Engineer: The target is a tetratricopeptide repeat protein from fabids, possibly a single domain of it: MLFQVDLLLGKAYSDWGHINDAVSVYDRLISSHPDDFRGYLAKGIILKENGKVGDAERMFIQARFFAPENAKALVDRFARQ

The site is mostly helical, and the starting binder is an antibody Fv: VH: QVQLVQSGAEVKKPGSSVKVSCKASGGSISRSAVSWVRQAPGQGLEWMGWIIPIYEVENYAQKFQGRVIITADESSNTAYMELNSLKSEDTAVYYCAKPLNDNWYIIVFFGDFALDIWGQGTMVTVSS VL: DIVLTQTPLSLPVSLGDQASISCRSSQSLLDSDGNTYLHWYLQKPGQSPKLLIYKVSNRASGVPDRFSGSGSGTDFTLKISRVEAEDLGVYFCSQTLQFFPITFGAGTKLELK

Predicted starting complex, target first:
């Protein structure tokens, strides 16, 4: 529940234009679940949507590293966008 | 509510390709995920892949990787499934289906892919 | 891939009977988010599948309360408390565990004796 809530909260902040608050939420999520690729992927997506392409690429690299084999293609598809 | 209407039945020869369409009405598919599922005569359901139309991000079942192409056209609110190098084993009814939830974020990150809305199915027959 | 094994494959009933269908998964369908991603569909002859139950025990909109789902981990059950003629058809379990290909059980045909 906390993981799901933080994922959605970060997206809501990004949609509201509060990118720094969104990043703070995802950094907390990553800190509490450092081997769950979803935090890195979510952060990468919102950074890219907000024009922070270099920071997003660093997140997609981390997402790919932690992703299980069956999720790596999904990460790569979002990174190519 | 949202309805999915598929293209008509097709008869194909081995080695050819088929492209099935899935047009949505009563709502946009752009922020959702559209899956393709097939059912051979007298057999069960087999998932082929999905697409998130707004990002054009697709995910294929390994069995179909390299033979299937799933696309979407947001302007016509239509998803497509193309299956290449057809064999007699590809004879099946092909369904498009989507979850009721239009939030691709929930679908992708939480696995909420329970398929609530289904097209009527498209029979594809592959015979020599 | 996650394999779903349904039993029985055919379930003959009389109208008004209680029916029970089992689905077993080759691995746990419990995700780290606390949800279990096991769903049930009914396919009537000549029709598309229809979602009955999602995430183990939640009835989809318009599904009568005579349908109930239960289970956890790898073992799941769909029950029909009083079978009606409109309930006849093939029942499929399905899983959507995150980042796995979606898979279906082979189906259980509910039919009249």
């Amino acid at each position: 529940m906390l993981f799901q809530v933080d994922l959605l909260l970060g997206k809501a902040y990004s949609d509201w234009g509060h990118i720094n608050d969104a990043v703070s939420v995802y950094d907390r999520l990553i800190s509490s679940h450092p081997d769950d690729f979803r935090g890195y992927l979510a952060k990468g997506i919102i950074l890219k949507e907000n024009g922070k392409v270099g920071d997003a690429e660093r997140m997609f690299i981390q997402a790919r590293f932690f992703a299980p084999e069956n999720a790596k293609a999904l990460v790569d598809r979002f990174a190519r966008q | 509510q949202v309805q999915l209407v598929q293209s008509g039945a097709e008869v194909k020869k081995p080695g050819s390709s088929v492209k099935v369409s899935c047009k949505a009405s009563g709502g946009s598919i752009s922020r959702s995920a559209v899956s393709w599922v097939r059912q051979a005569p007298g057999q069960g359901l087999e998932w082929m892949g999905w697409i998130i139309p707004i990002y054009e991000v697709e995910n294929y079942a390994q069995k179909f990787q390299g033979r299937v192409i799933i696309t979407a056209d947001e302007s016509s609110n239509t998803a497509y499934m193309e299956l290449n190098s057809l064999k007699s084993e590809d004879t099946a009814v092909y369904y498009c289906a989507k979850p009721l939830n239009d939030n691709w974020y929930i679908i992708v990150f939480f696995g909420d892919f329970a398929l609530d809305i289904w097209g009527q199915g498209t029979m594809v027959t592959v015979s020599s | 891939d996650i394999v779903l094994t349904q039993t029985p494959l055919s379930l003959p009933v009389s109208l008004g009977d209680q029916a029970s269908i089992s689905c077993r998964s080759s691995q746990s369908l419990l995700d780290s988010d606390g949800n279990t991603y096991l769903h049930w569909y009914l396919q009537k002859p000549g029709q598309s599948p229809k979602l009955l139950i999602y995430k183990v025990s939640n009835r989809a909109s318009g599904v009568p309360d005579r349908f109930s789902g239960s289970g956890s981990g790898t073992d799941f059950t769909l029950k029909i408390s009083r079978v009606e003629a409109e309930d006849l058809g093939v029942y499929f379990c399905s899983q959507t565990l995150q980042f796995f290909p979606i898979t279906f059980g082979a189906g259980t045909k509910l039919e009249l004796k």

Analyst: Every structure and binding outcome here comes from computation, not measurement. Numbering is sequential along each chain. Binder residues are marked VH or VL, and unmarked residues are the target's. Initially, CDR-H3 covers the area around Leu7 and Leu41, CDR-H2 reaches Glu49 and Arg77, and VL meets Arg38 and Asn70. Each mutant is compared with the parent sequence, meaning the best design so far.

Engineer: Is the VH F110M mutant a weaker or stronger partner for the target?

Analyst: Neither, by prediction, so the parent sequence stays. This CDR-H3 phenylalanine lies against Gln4, Leu7 and Leu8. Methionine loses Leu7 but keeps the others, plausibly because it is also large and hydrophobic.

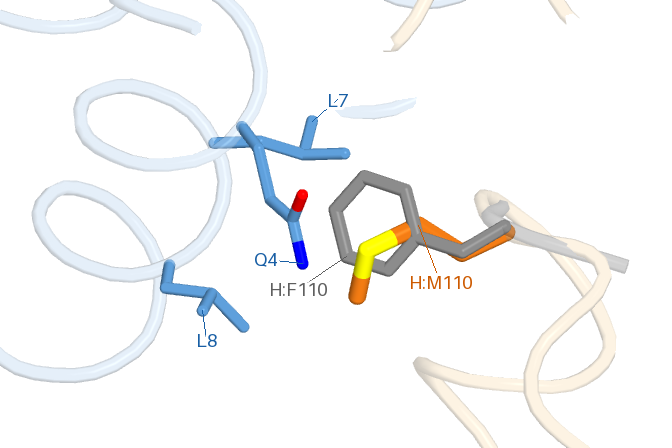
VH F110M, with the old side chain gray, the new one orange, and target Gln4, Leu7 and Leu8 blue. The close-ups each come from a single predicted structure, whose polar contacts are dashed; some don't hold up in repeat predictions, and the text doesn't count them.

Engineer: Assess whether VH F109D damages binding.

Analyst: It does; predicted binding suffers. The CDR-H3 ring nestles among Leu7, Arg38, Leu41 and Ala42, with a backbone hydrogen bond to Arg38. Aspartate holds no lasting contact, and the pose shifts. This largely nonpolar patch probably disfavors a short, charged group.

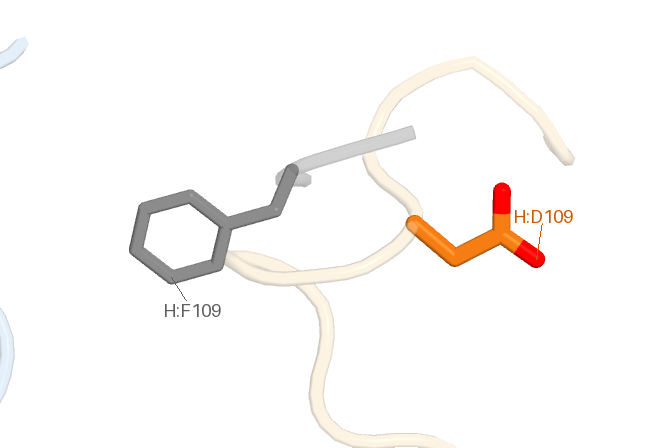
VH F109D, with the old binder overlaid on the new pose.

Engineer: Is it correct to say that VH E56Q outperforms the parent sequence?

Analyst: Incorrect; computed performance is on par. Either CDR-H2 residue makes a backbone hydrogen bond to Arg77, which apparently needs no side-chain charge.

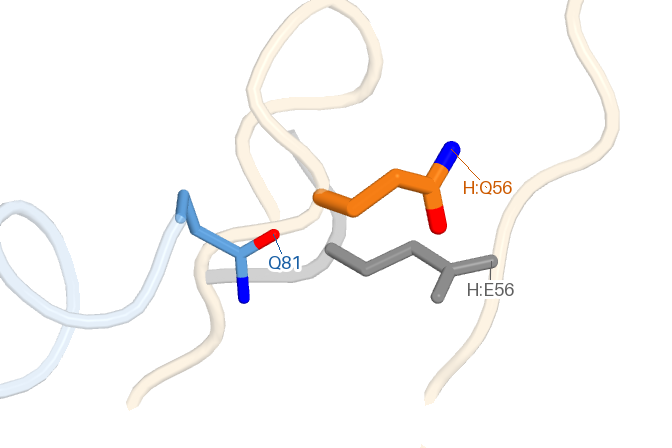
VH E56Q near target Gln81.

Engineer: With VH I107N, would you call the result a stronger or weaker binder?

Analyst: Stronger, as modelled, and it becomes the parent sequence. Neither CDR-H3 residue steadily touches the target, so the effect seems indirect. Elsewhere, VH Ile52 gains Phe78 and VH Ile106 gains Gln4, while VH Phe109 loses Ala42. These shifts offer no clear explanation.

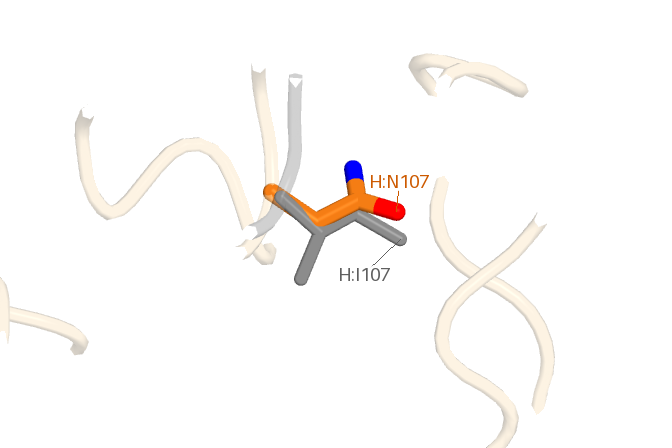
VH I107N, with no target residue close enough to draw.

Engineer: Does VL F99N impair binding?

Analyst: Yes, predicted binding is impaired. This CDR-L3 phenylalanine rests on Phe37, Arg38, Asn70 and Ala71. Asparagine keeps the backbone hydrogen bond to Asn70 but packs only against Phe37 and Pro68, suggesting that the ring's broad surface matters.

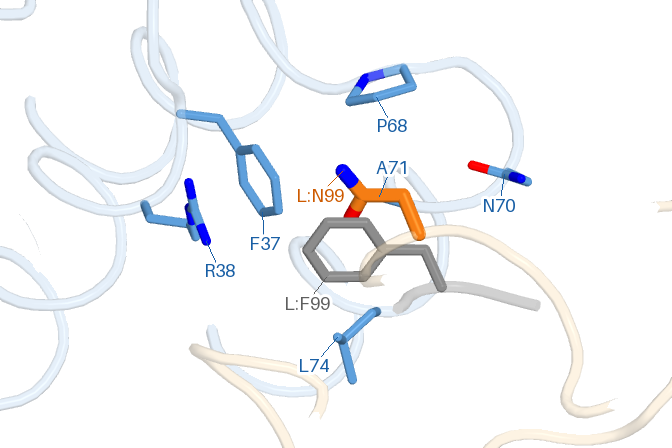
VL F99N among target Phe37, Arg38, Pro68, Asn70 and Ala71.

Engineer: In the current parent sequence, does VH F109D make a weaker or stronger partner?

Analyst: Far weaker, the prediction suggests. The ring that met Leu7, Arg38 and Leu41 is gone, and no reliable pose emerges from which to read new contacts.

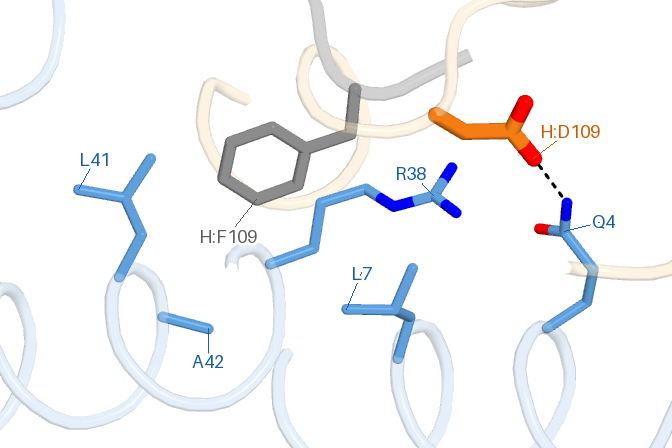
VH F109D with target Leu7, Arg38, Leu41 and Ala42.

Engineer: Assess whether VH W104E damages binding.

Analyst: It doesn't; computed binding is stable, and the parent sequence stands. This CDR-H3 position trades packing against Phe78 for a salt bridge to Lys11. VH Tyr55 and VH Val108 pick up Phe78, while other contacts lapse, so gains and losses may cancel.

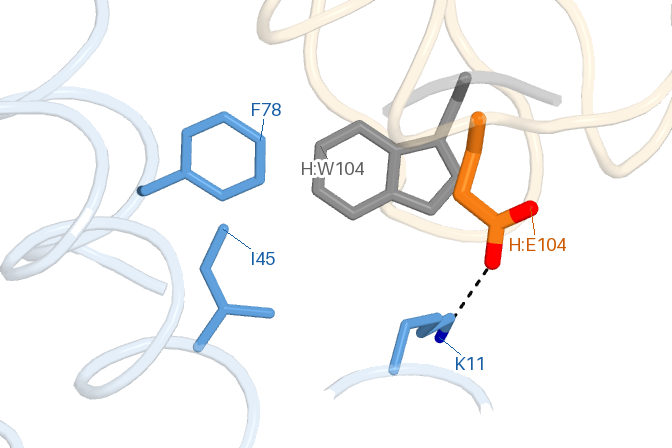
VH W104E with target Lys11, Ile45 and Phe78.

Engineer: Is it correct that VH W104L + VL F99A outperforms the parent sequence?

Analyst: Incorrect; it is predicted to underperform by a wide margin. Leucine loses the tryptophan's contact with Phe78, and alanine merely grazes Asn70, giving up Phe37, Arg38 and Ala71. Lost aromatic surface is a likely cause, though each substitution's share is unknown.

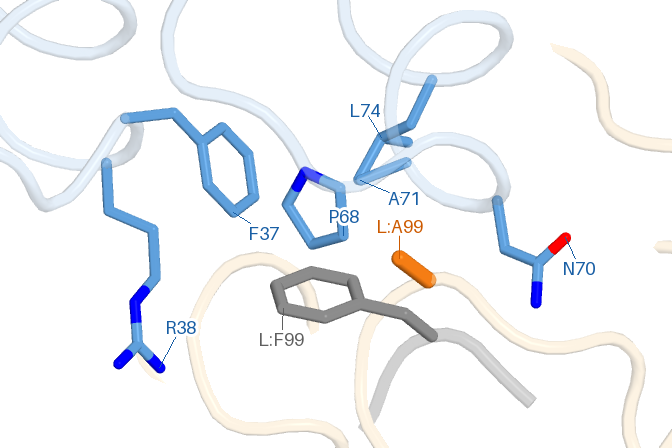
VL F99A with target Phe37, Arg38, Asn70 and Ala71.

Engineer: Would you call VH Y55K + VH I106T a stronger or weaker binder?

Analyst: Stronger, by prediction, and both substitutions carry forward. In CDR-H2, lysine replaces tyrosine's hydrogen bond to Glu49 with a salt bridge and adds a backbone hydrogen bond to Gln81. In CDR-H3, threonine only brushes Leu8, where isoleucine met Gln4 and Leu8. Charge pairing may help, but neither substitution appears alone.

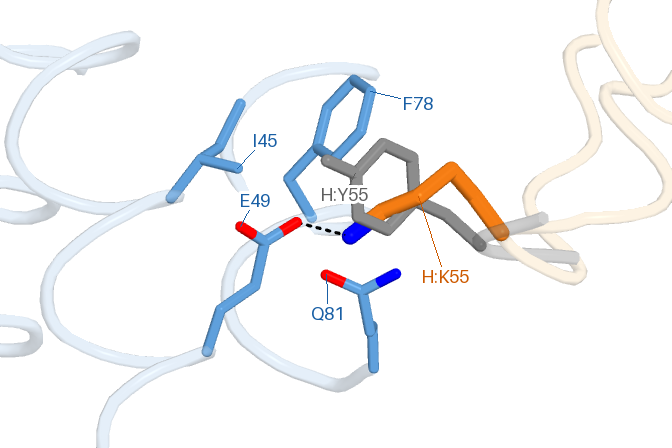
VH Y55K with target Ile45, Glu49, Phe78 and Gln81.

Engineer: Does VL P101E impair binding?

Analyst: No; modelled binding is left intact, and proline stays. It has no steady contact from its place in CDR-L3, and glutamate only skims Asn70, so little seems to be at stake.

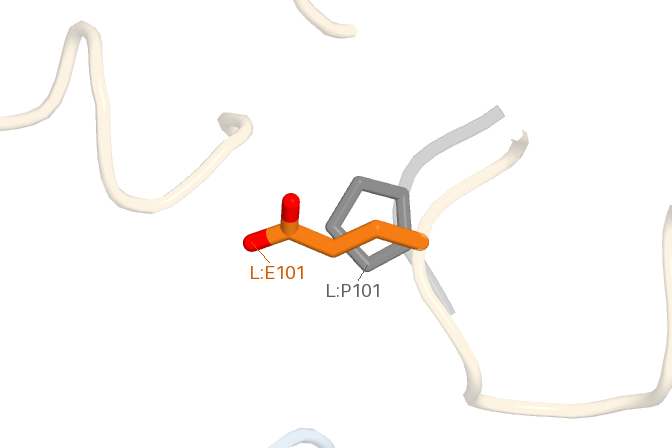
VL P101E, with no target residue close enough to draw.

Engineer: Is VH V108H + VH F110Q a weaker or stronger partner?

Analyst: Much weaker, it appears from the prediction. The valine lightly touches Leu74 and Phe78, and the phenylalanine covers Gln4, Leu7 and Leu8. Polar replacements may suit these mostly hydrophobic surfaces poorly, but the mutant cannot be placed with confidence, and the two effects cannot be separated.

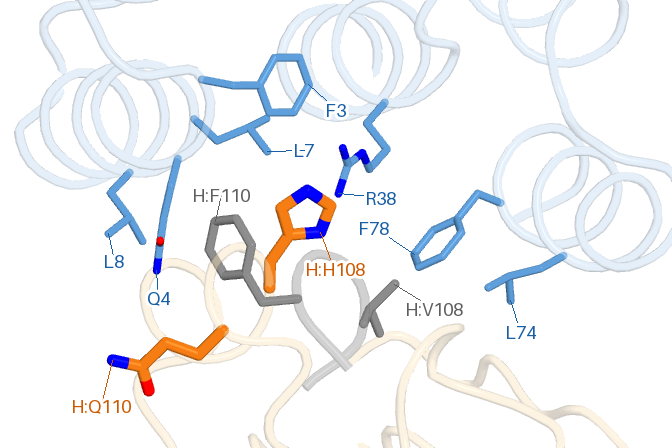
VH V108H + VH F110Q overlaid on the earlier design's pose, with target Gln4, Leu7, Leu8, Leu74 and Phe78.

Engineer: Assess whether VH I52V + VL F100L damages binding.

Analyst: It does; binding is expected to suffer. In CDR-H2, valine loses isoleucine's faint touch on Phe78. In CDR-L3, leucine scarcely reaches Asn70, against which phenylalanine rested. Both side chains shrink, and either could be responsible.

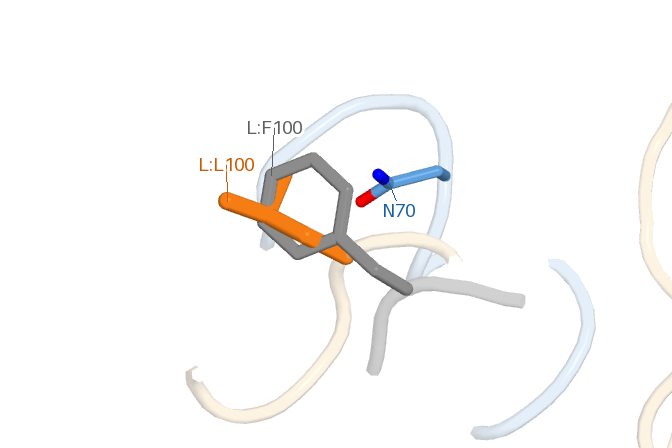
VL F100L beside target Asn70.

Engineer: Is it correct that VH F110N outperforms the parent sequence?

Analyst: Incorrect; it underperforms in the prediction. Asparagine keeps Gln4 but loses Leu7 and Leu8. Since methionine is tolerated here, hydrophobic bulk seems to matter more than aromaticity.

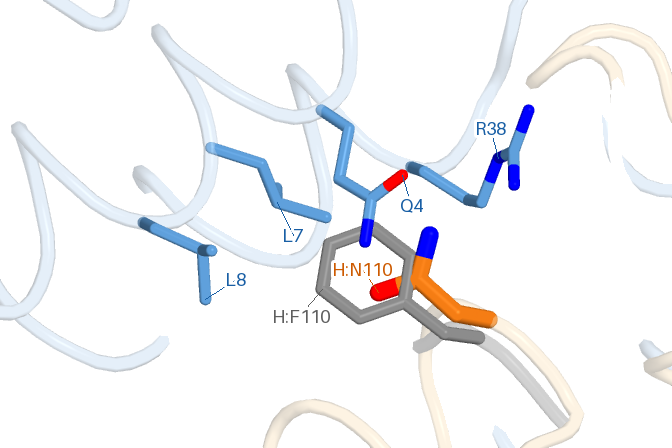
VH F110N with target Gln4, Leu7, Leu8 and Arg38.

Engineer: Would VL D33T give a stronger or weaker binder?

Analyst: Stronger, as computed, and it joins the parent sequence. The CDR-L1 aspartate hardly meets Gln4, whereas threonine both hydrogen-bonds to it and packs against it. A hydroxyl paired with a methyl group plausibly suits this neutral side chain.

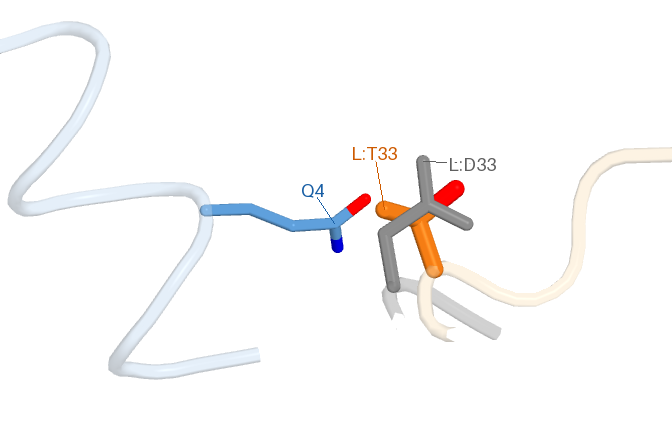
VL D33T beside target Gln4.

Engineer: Does VH Y105H + VL F100D impair binding?

Analyst: Yes, predicted binding is severely impaired. In CDR-H3, histidine still lies against Leu7 and Lys11 but lacks tyrosine's hydrogen bonds to Tyr26 and the Leu7 backbone, perhaps because it is shorter. Aspartate exchanges packing against Asn70 for glancing contacts with Asn70, Ala73 and Leu74. Either loss could contribute.

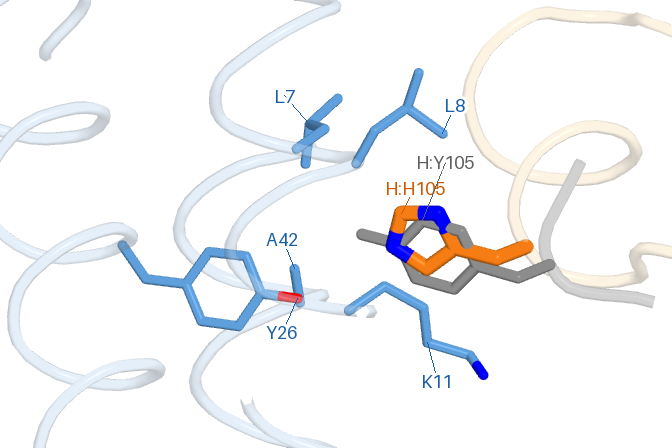
VH Y105H with target Leu7, Lys11 and Tyr26.

Engineer: Is VL F99L + VL F100W a weaker or stronger partner?

Analyst: Weaker, as modelled. Leucine retains Phe37 but loses Arg38, Ala71, Leu74 and the backbone hydrogen bond to Asn70. Tryptophan meets Asn70 as phenylalanine did. The lost contacts point toward the leucine, though the pair cannot prove it.

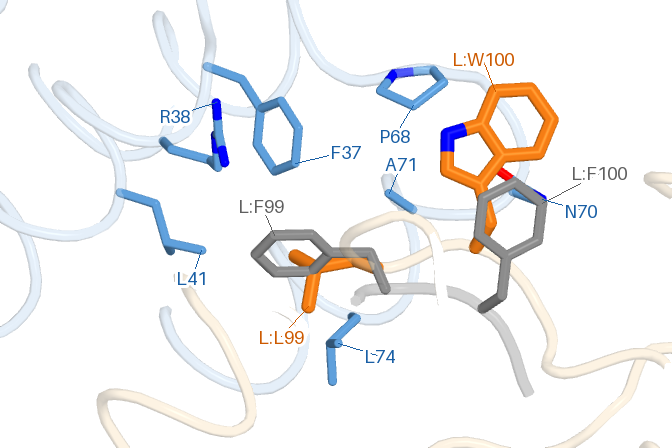
VL F99L + VL F100W with target Phe37, Arg38, Asn70, Ala71 and Leu74.

Engineer: Which design is best overall?

Analyst: The one carrying VH Y55K + VH I106T + VH I107N + VL D33T. It is predicted to bind far better than the start, with a confidently modelled interface: VH: QVQLVQSGAEVKKPGSSVKVSCKASGGSISRSAVSWVRQAPGQGLEWMGWIIPIKEVENYAQKFQGRVIITADESSNTAYMELNSLKSEDTAVYYCAKPLNDNWYTNVFFGDFALDIWGQGTMVTVSS VL: DIVLTQTPLSLPVSLGDQASISCRSSQSLLDSTGNTYLHWYLQKPGQSPKLLIYKVSNRASGVPDRFSGSGSGTDFTLKISRVEAEDLGVYFCSQTLQFFPITFGAGTKLELK

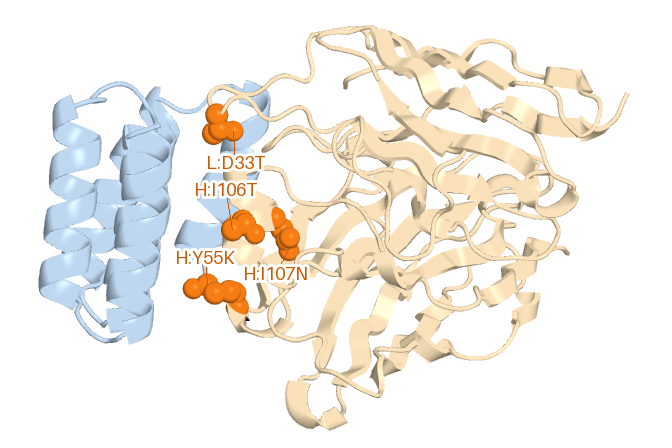
The final complex, with the target pale blue, the binder pale orange, and side chains that differ from the start as orange spheres.

Engineer: What does this target want from a binder?

Analyst: The predictions favor large hydrophobic side chains on its helices: VH Phe109 among Leu7, Arg38 and Leu41, VL Phe99 across Phe37, Arg38 and Ala71, and phenylalanine or methionine at VH 110 beside Leu8. They also support keeping VH Tyr105 bonded to Tyr26 and VL Phe100 against Asn70, though only through paired substitutions.

Around that core, they favor matched polar partners: VL Thr33 for Gln4 and, in company with VH Thr106, VH Lys55 for Glu49. The best design also retains VH Glu58 for Arg77 and VL Ser32 for Arg38. Asparagine is preferred to isoleucine at VH 107 without direct contact, while VH 56, VH 104 and VL 101 each tolerate the single substitution seen there. Above all, the predictions advise against trading the central phenylalanines for small polar or charged residues.